# Design review: a minibinder for the DUF5619 domain-containing protein of an unclassified Cellulosilyticum

Target sequence: MIDKEMFELIKSVEPGANIEIDIKALDGLITLIGKYKGGLQQEGFYNPKSGGWSCYESEGWEPCYEFYFQEEGKRKIYIMQIGWKVEAIRIIK

Starting binder: EDVEFERLSPRPLTPRSVRRILEAAGIRVRGPVFIEVRPERNDAIVTVDGRRYRIRLYADSLRR

Computed backbone of the complex, before any changes:
Amino acid sequence: MIDKEMFELIKSVEPGANIEIDIKALDGLITLIGKYKGGLQQEGFYNPKSGGWSCYESEGWEPCYEFYFQEEGKRKIYIMQIGWKVEAIRIIK
Amino acid sequence: EDVEFERLSPRPLTPRSVRRILEAAGIRVRGPVFIEVRPERNDAIVTVDGRRYRIRLYADSLRR
Repeated sequence: MIDKEMFELIKSVEPGANIEIDIKALDGLITLIGKYKGGLQQEGFYNPKSGGWSCYESEGWEPCYEFYFQEEGKRKIYIMQIGWKVEAIRIIK
Repeated sequence: EDVEFERLSPRPLTPRSVRRILEAAGIRVRGPVFIEVRPERNDAIVTVDGRRYRIRLYADSLRR
């Protein structure tokens, strides 16, 4: 999925919604299942190649969209950035 | 300390962003937020309302 599509998808649901997230790991994708915890916000920009962050827009940099996620069965909260490691998001029942 | 936090984002932590994260975890934040980044431990220690929380800086270390 592209970053804008993921952003619009997450924007369309309420905190507490069940979601699946595909995360880019060193040796492939990891799928996490859990709850969207809100906090969706665009804060600055990131470089998809390096993962650097800046408050200024520049050619080749993308909006930094963050949101919060709690993995199913865990008391662990992730601060996720769309596009940086997050490859896809799916809403589940 | 019984709630774990991990950051998969390149954006630096700020007191405002930490407040929002804690509130998303159901933790009420009334006072100021203090942040101590510990590069050697790959985390940050957050102190608020007499409590301490650890935020792991996990962005490049996610493994299967």

All structures and binding outcomes here are computed predictions, not laboratory measurements.

1. The first candidate makes D2E and V3D in the binder's opening loop, where Val3 rests on target Arg75 and Asp2 grazes it. Predicted binding is weaker than for the starting design, which remains the baseline. No reliable pose emerges; an acid may be a poor substitute for valine's nonpolar contact, even beside arginine.

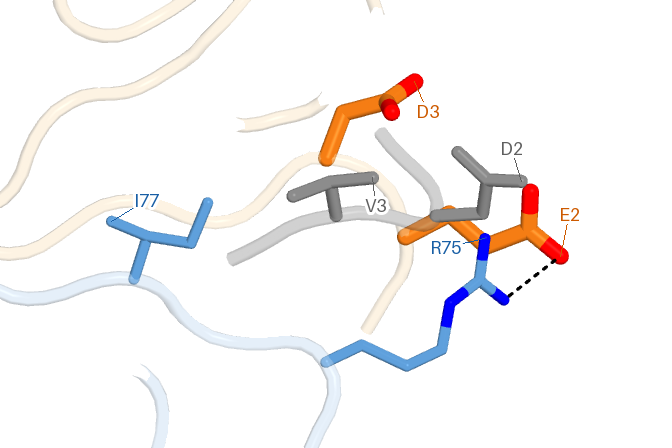
V3D and D2E near target Arg75 and Ile77, with old side chains gray, new ones orange and target residues blue. Throughout, dashed lines are the polar contacts of just the one model drawn; the discussion ignores those that don't recur across predictions.

2. E4V, E6F, P10G and D60E come together. Binder Glu4 and Glu6 pair with the target backbone along Arg75 to Ile79, and Glu6 forms a salt bridge with target Lys76. Pro10 touches target Trp53, Gln81 and Trp84, while Asp60 has no steady partner. The calculation disfavors this candidate and cannot place it confidently. Lost charge pairing and glycine's flexibility could both contribute.

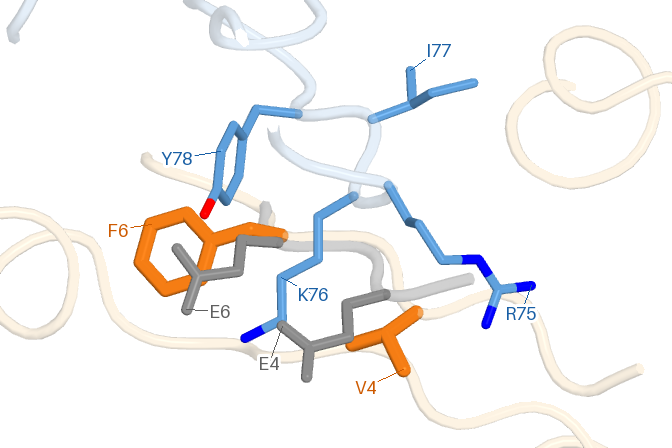
E6F and E4V beside target Arg75, Lys76, Ile77 and Tyr78.

3. V3K replaces the valine lying against target Arg75, and D60M alters a loop residue without a stable contact. The predicted effect is negative. The pose is uncertain, though repulsion between the new lysine and Arg75 is plausible.

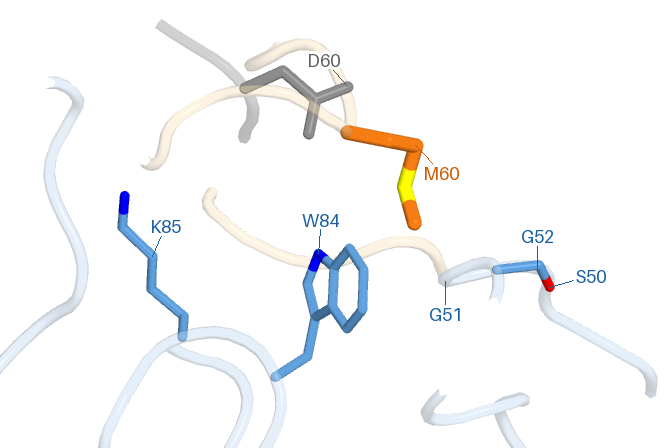
D60M near target Gly51, Trp84 and Lys85.

4. L8V and L62D change two binder leucines: Leu8 lies on target Tyr78 and Met80, and Leu62 on target Ile23. Predicted affinity falls, and no dependable complex forms. Shortening one side chain and charging the other probably costs hydrophobic contact.

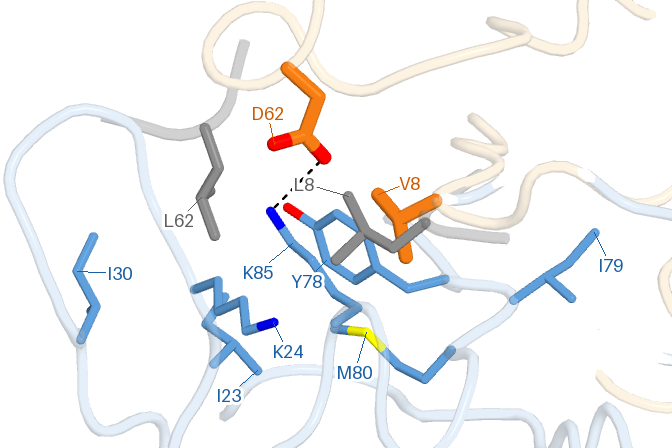
L8V and L62D with target Ile23, Tyr78 and Met80.

5. V3N, E4R, L8T and P12G replace residues touching, respectively, target Arg75, Lys76, the Tyr78 and Met80 pair, and Trp53. By the model, this candidate is less likely to bind. Its placement is unresolved, and possible repulsion from Lys76 cannot be separated from the loss of nonpolar surface.

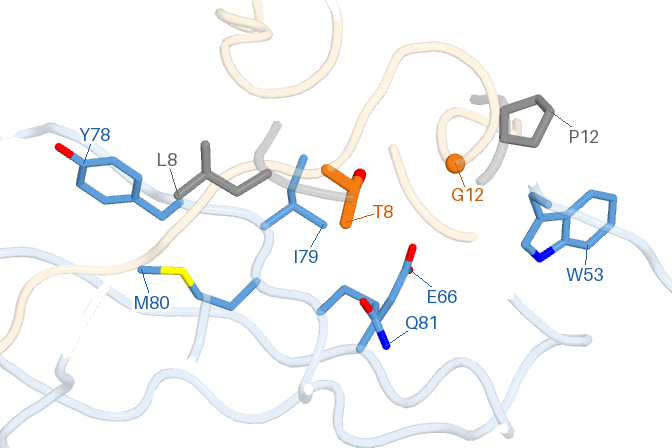
L8T and P12G laid onto the baseline pose, near target Trp53, Tyr78 and Met80.

6. P12M alone changes the loop proline that sits against target Trp53. Predicted binding is weaker, with no trustworthy pose. Since methionine is also nonpolar, proline's ring shape or backbone restraint probably matters here.

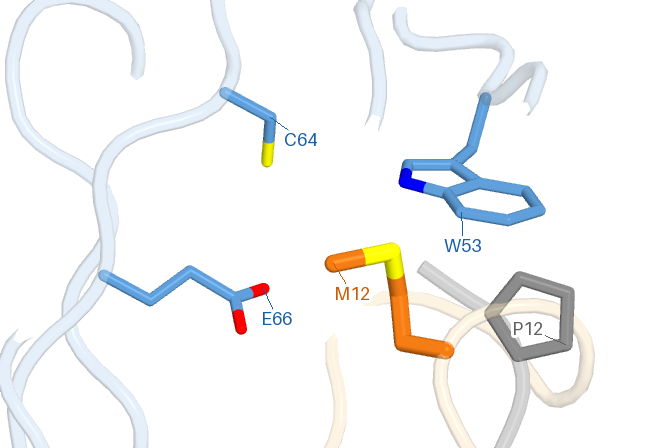
P12M beside target Trp53, Cys64 and Glu66.

7. D2E and R63S alter loop residues that only brush target Arg75 and Ile30, respectively. Predicted affinity is about level, and the baseline stays. Both new residues make only glancing contacts, while binder Arg64 comes near the like-charged target Lys74. Tolerance of D2E here points to V3D as the likelier liability in candidate 1.

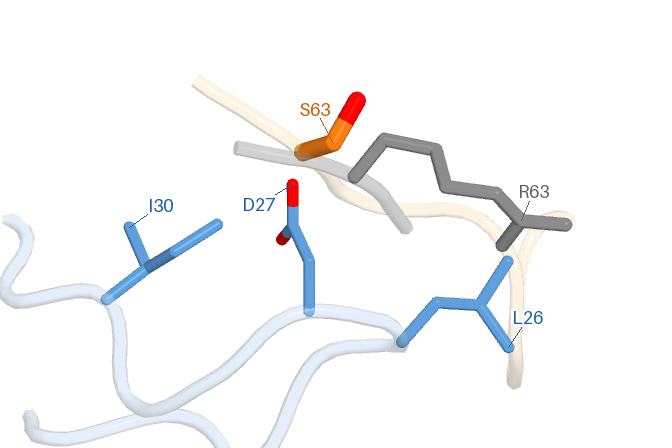
R63S near target Leu26, Asp27 and Ile30.

8. This candidate combines E6Q, L8I, A25K and D60Q. Binder Glu6 pairs with target Lys76, Leu8 covers target Tyr78 and Met80, helical Ala25 meets target Ile77, and Asp60 lacks a consistent partner. The predicted effect is negative. Without a settled pose, the cause could be a lost salt bridge, altered branching at position 8 or crowding by lysine.

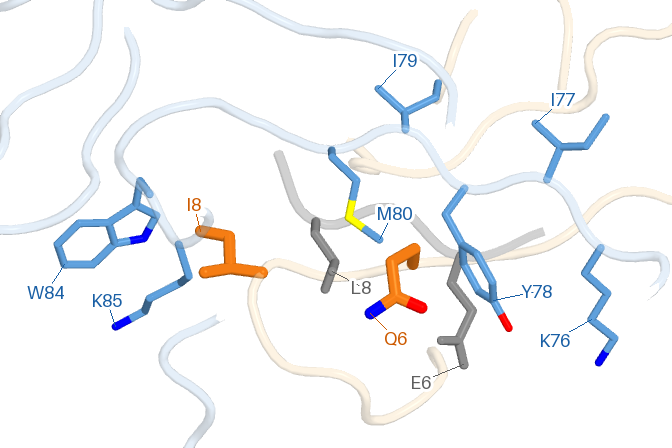
E6Q and L8I near target Lys76, Tyr78 and Met80.

9. R7N changes the binder strand's arginine, which leans on target Ile79. Predicted affinity rises sharply, and this becomes the baseline. Asn7 still touches Ile79, while a few neighboring contacts disappear, including binder Leu8's backbone hydrogen bond to target Gln81. The contacts do not explain the gain; a shorter, neutral side chain may simply fit more easily.

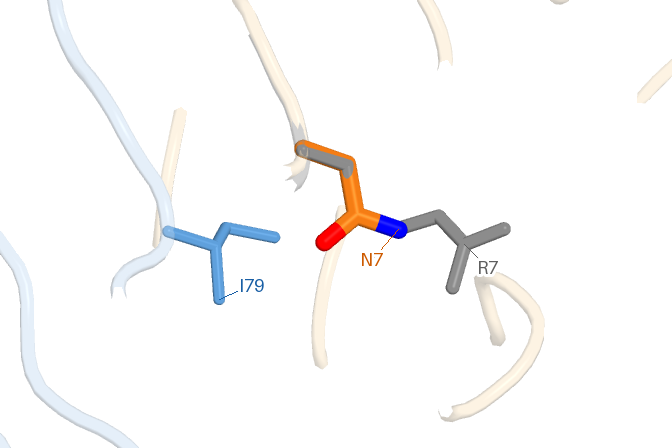
R7N beside target Ile79.

10. V3W replaces the valine on target Arg75, and R20W replaces a helix arginine that hydrogen-bonds to target Gln41 and touches Tyr68. The calculation favors the pair, and both join the baseline. Trp3 spreads over target Gln70, Arg75 and Ile77, and Trp20 covers target Gly38, Gly39 and Tyr68. Binder Ala24 also gains a backbone hydrogen bond to target Lys37. Glycines leave backbone exposed for a flat ring to cover, though either tryptophan could supply the benefit.

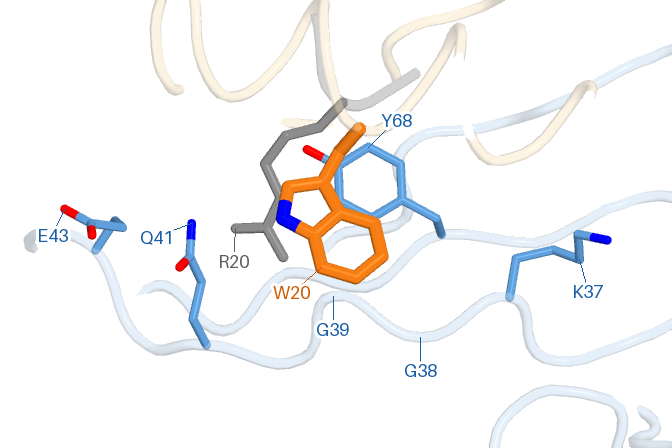
R20W with target Gly38, Gly39, Gln41 and Tyr68.

11. E6L, P10R, R16S and S61G are made together. Binder Glu6 and Arg16 form salt bridges with target Lys76 and Glu43, respectively; Pro10 touches target Gln81, and Ser61 has no lasting contact. Predicted binding is stronger, and all four carry forward. Leu6 keeps the strand pairing and lies on target Lys76 and Tyr78. Arg10 hydrogen-bonds to target Gly51 and Gln81 and reaches Trp84. Elsewhere, binder Ser9, Ala59 and Leu62 gain hydrogen bonds to target Gln81, Trp84 and Leu26, respectively. This network may outweigh the lost salt bridges, but no single change can be credited.

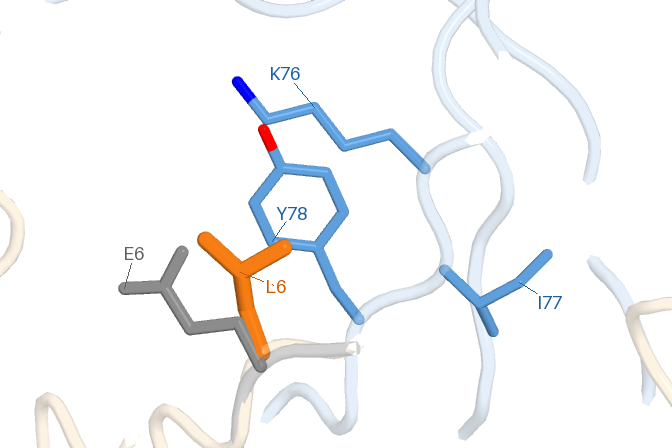
E6L beside target Lys76, Ile77 and Tyr78.

12. The changes are D2Y, N7L, L8W and S9L. Asp2 skims target Arg75, Asn7 meets target Ile79, Leu8 rests on target Tyr78 and Met80, and Ser9 hydrogen-bonds to target Glu66 and Gln81. The predicted effect is strongly negative. Trp8 now touches target Ile23, Met80 and Lys85, giving up Tyr78 and the backbone bond to Ile79, while Leu9 loses serine's hydrogen bonds. The added bulk appears to disturb the end of the paired strand.

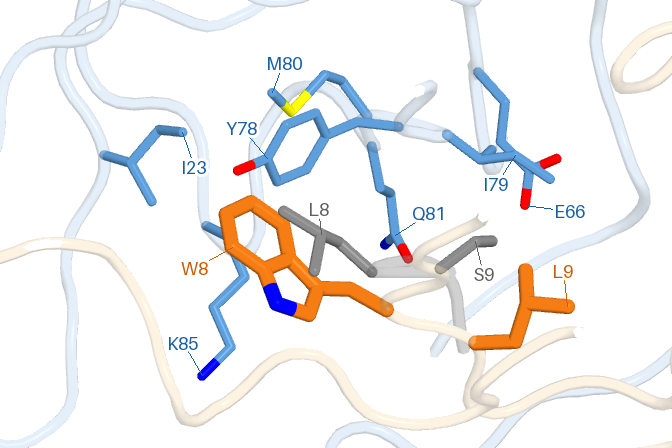
L8W and S9L near target Glu66, Tyr78, Met80 and Gln81.

13. L8H replaces the leucine on target Tyr78 and Met80, and S17E replaces a helix serine lightly touching target Tyr68 and Ile79. Predicted affinity falls steeply. His8 retains leucine's partners and adds target Lys85, while Glu17 sits on Ile79, close to target Glu66. Repulsion between the acids, or a polar ring on a nonpolar patch, could be responsible.

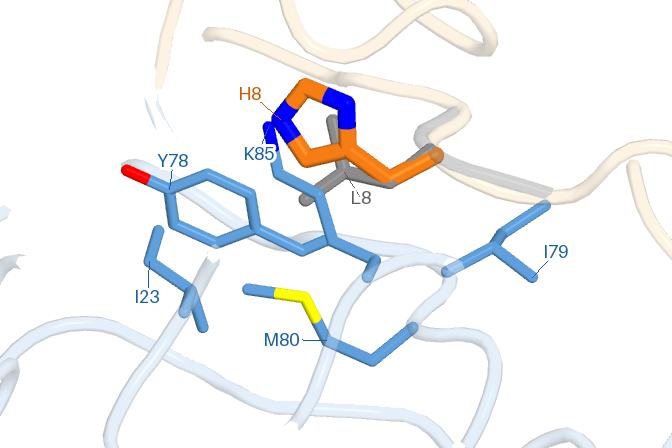
L8H with target Tyr78, Met80 and Lys85.

14. S9Y changes the serine bonded to target Glu66 and Gln81, and W20V changes the tryptophan over target Gly38, Gly39 and Tyr68. The model makes this candidate far less likely to bind. Tyr9 keeps a hydrogen bond only to Glu66, Val20 leaves the glycines uncovered, and binder Glu4 loses its salt bridge with target Lys76. Too much bulk at one site and too little at the other may both matter.

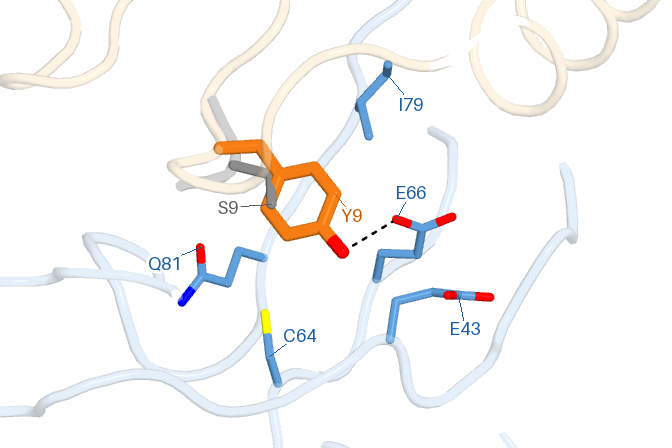
S9Y near target Glu66, Ile79 and Gln81.

15. S9D and A24N replace that same serine and the helix alanine nestled against target Lys37 and Ile77. The calculation heavily disfavors them and yields no convincing pose. Aspartate would presumably repel target Glu66, and asparagine may not fit alanine's space.

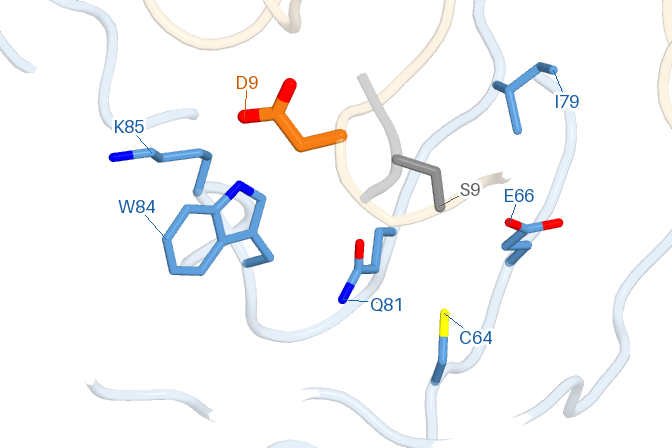
S9D laid onto the baseline pose, near target Glu66 and Gln81.

16. E4A changes the strand glutamate that forms a salt bridge with target Lys76 and backbone bonds with Arg75 and Ile77. Predicted binding is much weaker, and the complex is poorly defined. Alanine can make the same backbone bonds, so the side chain seems important, perhaps especially since E6L removed the strand's other acid.

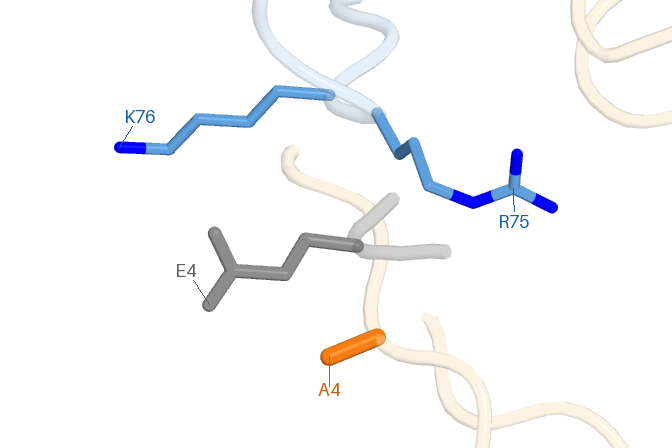
E4A laid onto the baseline pose, beside target Arg75 and Lys76.

17. I21Y alters a helix residue seated on target Tyr68, Ile77 and Ile79. Predicted affinity falls. Tyr21 keeps those partners and adds target Tyr78, and binder Ser17 gains a backbone hydrogen bond to target Tyr68. These contacts leave the decline unexplained, although a large, partly polar ring may suit the site less well than isoleucine.

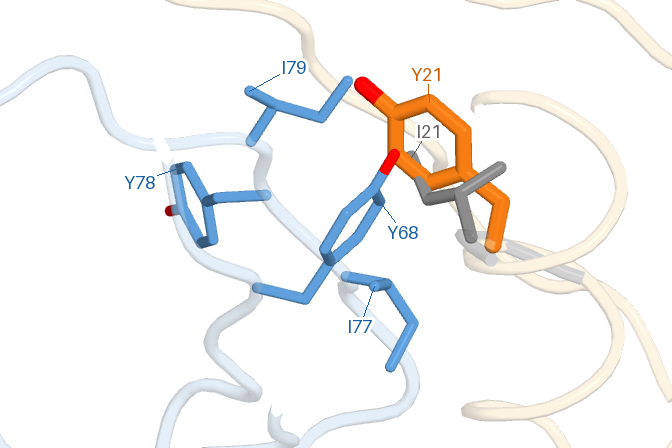
I21Y among target Tyr68, Ile77, Tyr78 and Ile79.

18. E1F, F5Y, R10Y and L13F are combined. Glu1 and Leu13 graze target Arg75 and Ile79, respectively; Phe5 lies on target Ile77, and Arg10 engages target Gly51, Gln81 and Trp84. The predicted effect is strongly negative, with no secure placement. Losing arginine's hydrogen bond to the Gly51 backbone is one possible cause among several.

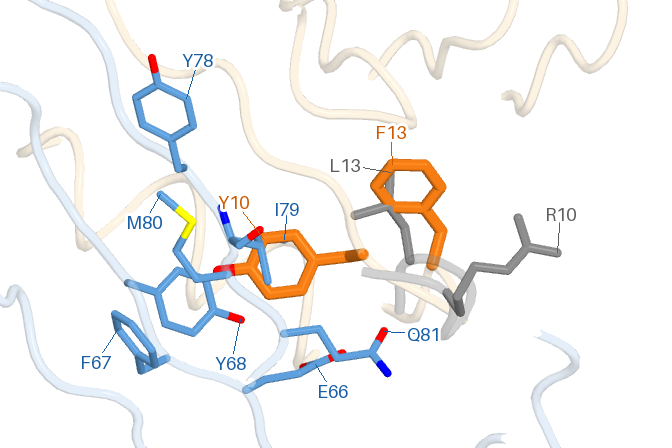
R10Y and L13F laid onto the baseline pose, near target Glu66, Ile79 and Gln81.

19. D2Y and N7W replace the aspartate brushing target Arg75 and the asparagine on target Ile79. Predicted binding is far weaker. Both positions keep their partners and binder Leu8 and Leu62 gain contacts, but Trp20 leaves target Gly38 and Ala59 loses its hydrogen bond to target Trp84. Bulk at position 7 may shift the binder, though D2Y, also present in candidate 12, cannot be ruled out.

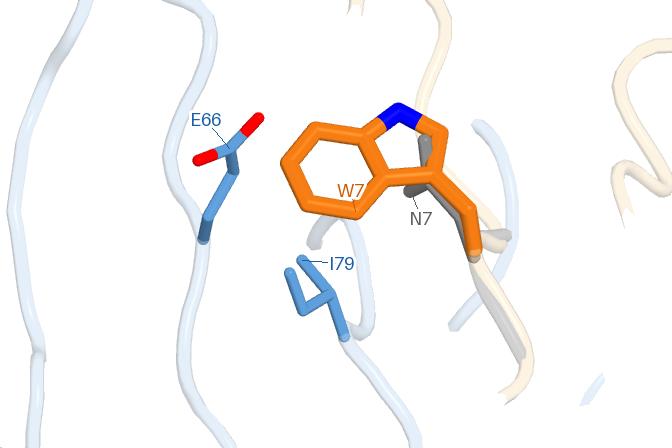
N7W near target Glu66 and Ile79.

Candidate 11 is the best design overall, with far stronger predicted binding than the start and a confidently modelled interface. It carries V3W, E6L, R7N, P10R, R16S, R20W and S61G.

Final binder: EDWEFLNLSRRPLTPSSVRWILEAAGIRVRGPVFIEVRPERNDAIVTVDGRRYRIRLYADGLRR

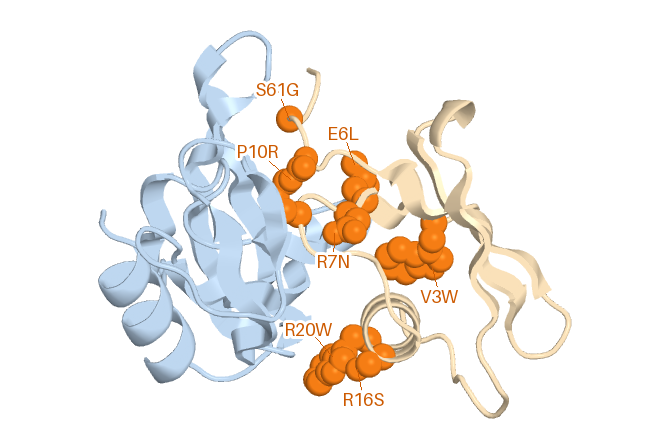
The final complex, with the target pale blue, the binder pale orange and side chains that differ from the start as orange spheres.

The predictions favor a binder whose strand, at positions 4 to 7, pairs with the target backbone along Arg75 to Ile79. Single changes give the clearest preferences: glutamate at 4 for target Lys76, asparagine over arginine at 7 beside target Ile79, proline at 12 for target Trp53, and isoleucine over tyrosine at 21 for target Tyr68, Ile77 and Ile79.

Grouped changes suggest the rest. The calculation favors designs with broad aromatic rings at binder positions 3 and 20, over target Arg75 and the Gly38 and Gly39 backbone, and with leucines at 6 and 8 around target Tyr78. These designs also have a small hydroxyl side chain at 9 for target Glu66 and Gln81, arginine at 10 reaching target Gly51, and alanines at 24 and 25 against target Ile77.

The predictions argue against designs with charge at binder position 3, acids at 9 or 17 near target Glu66, replacements for Leu8, or large aromatics at 7 through 9. Added contacts alone do not reliably raise predicted affinity; matching size and charge to each site appears to matter more.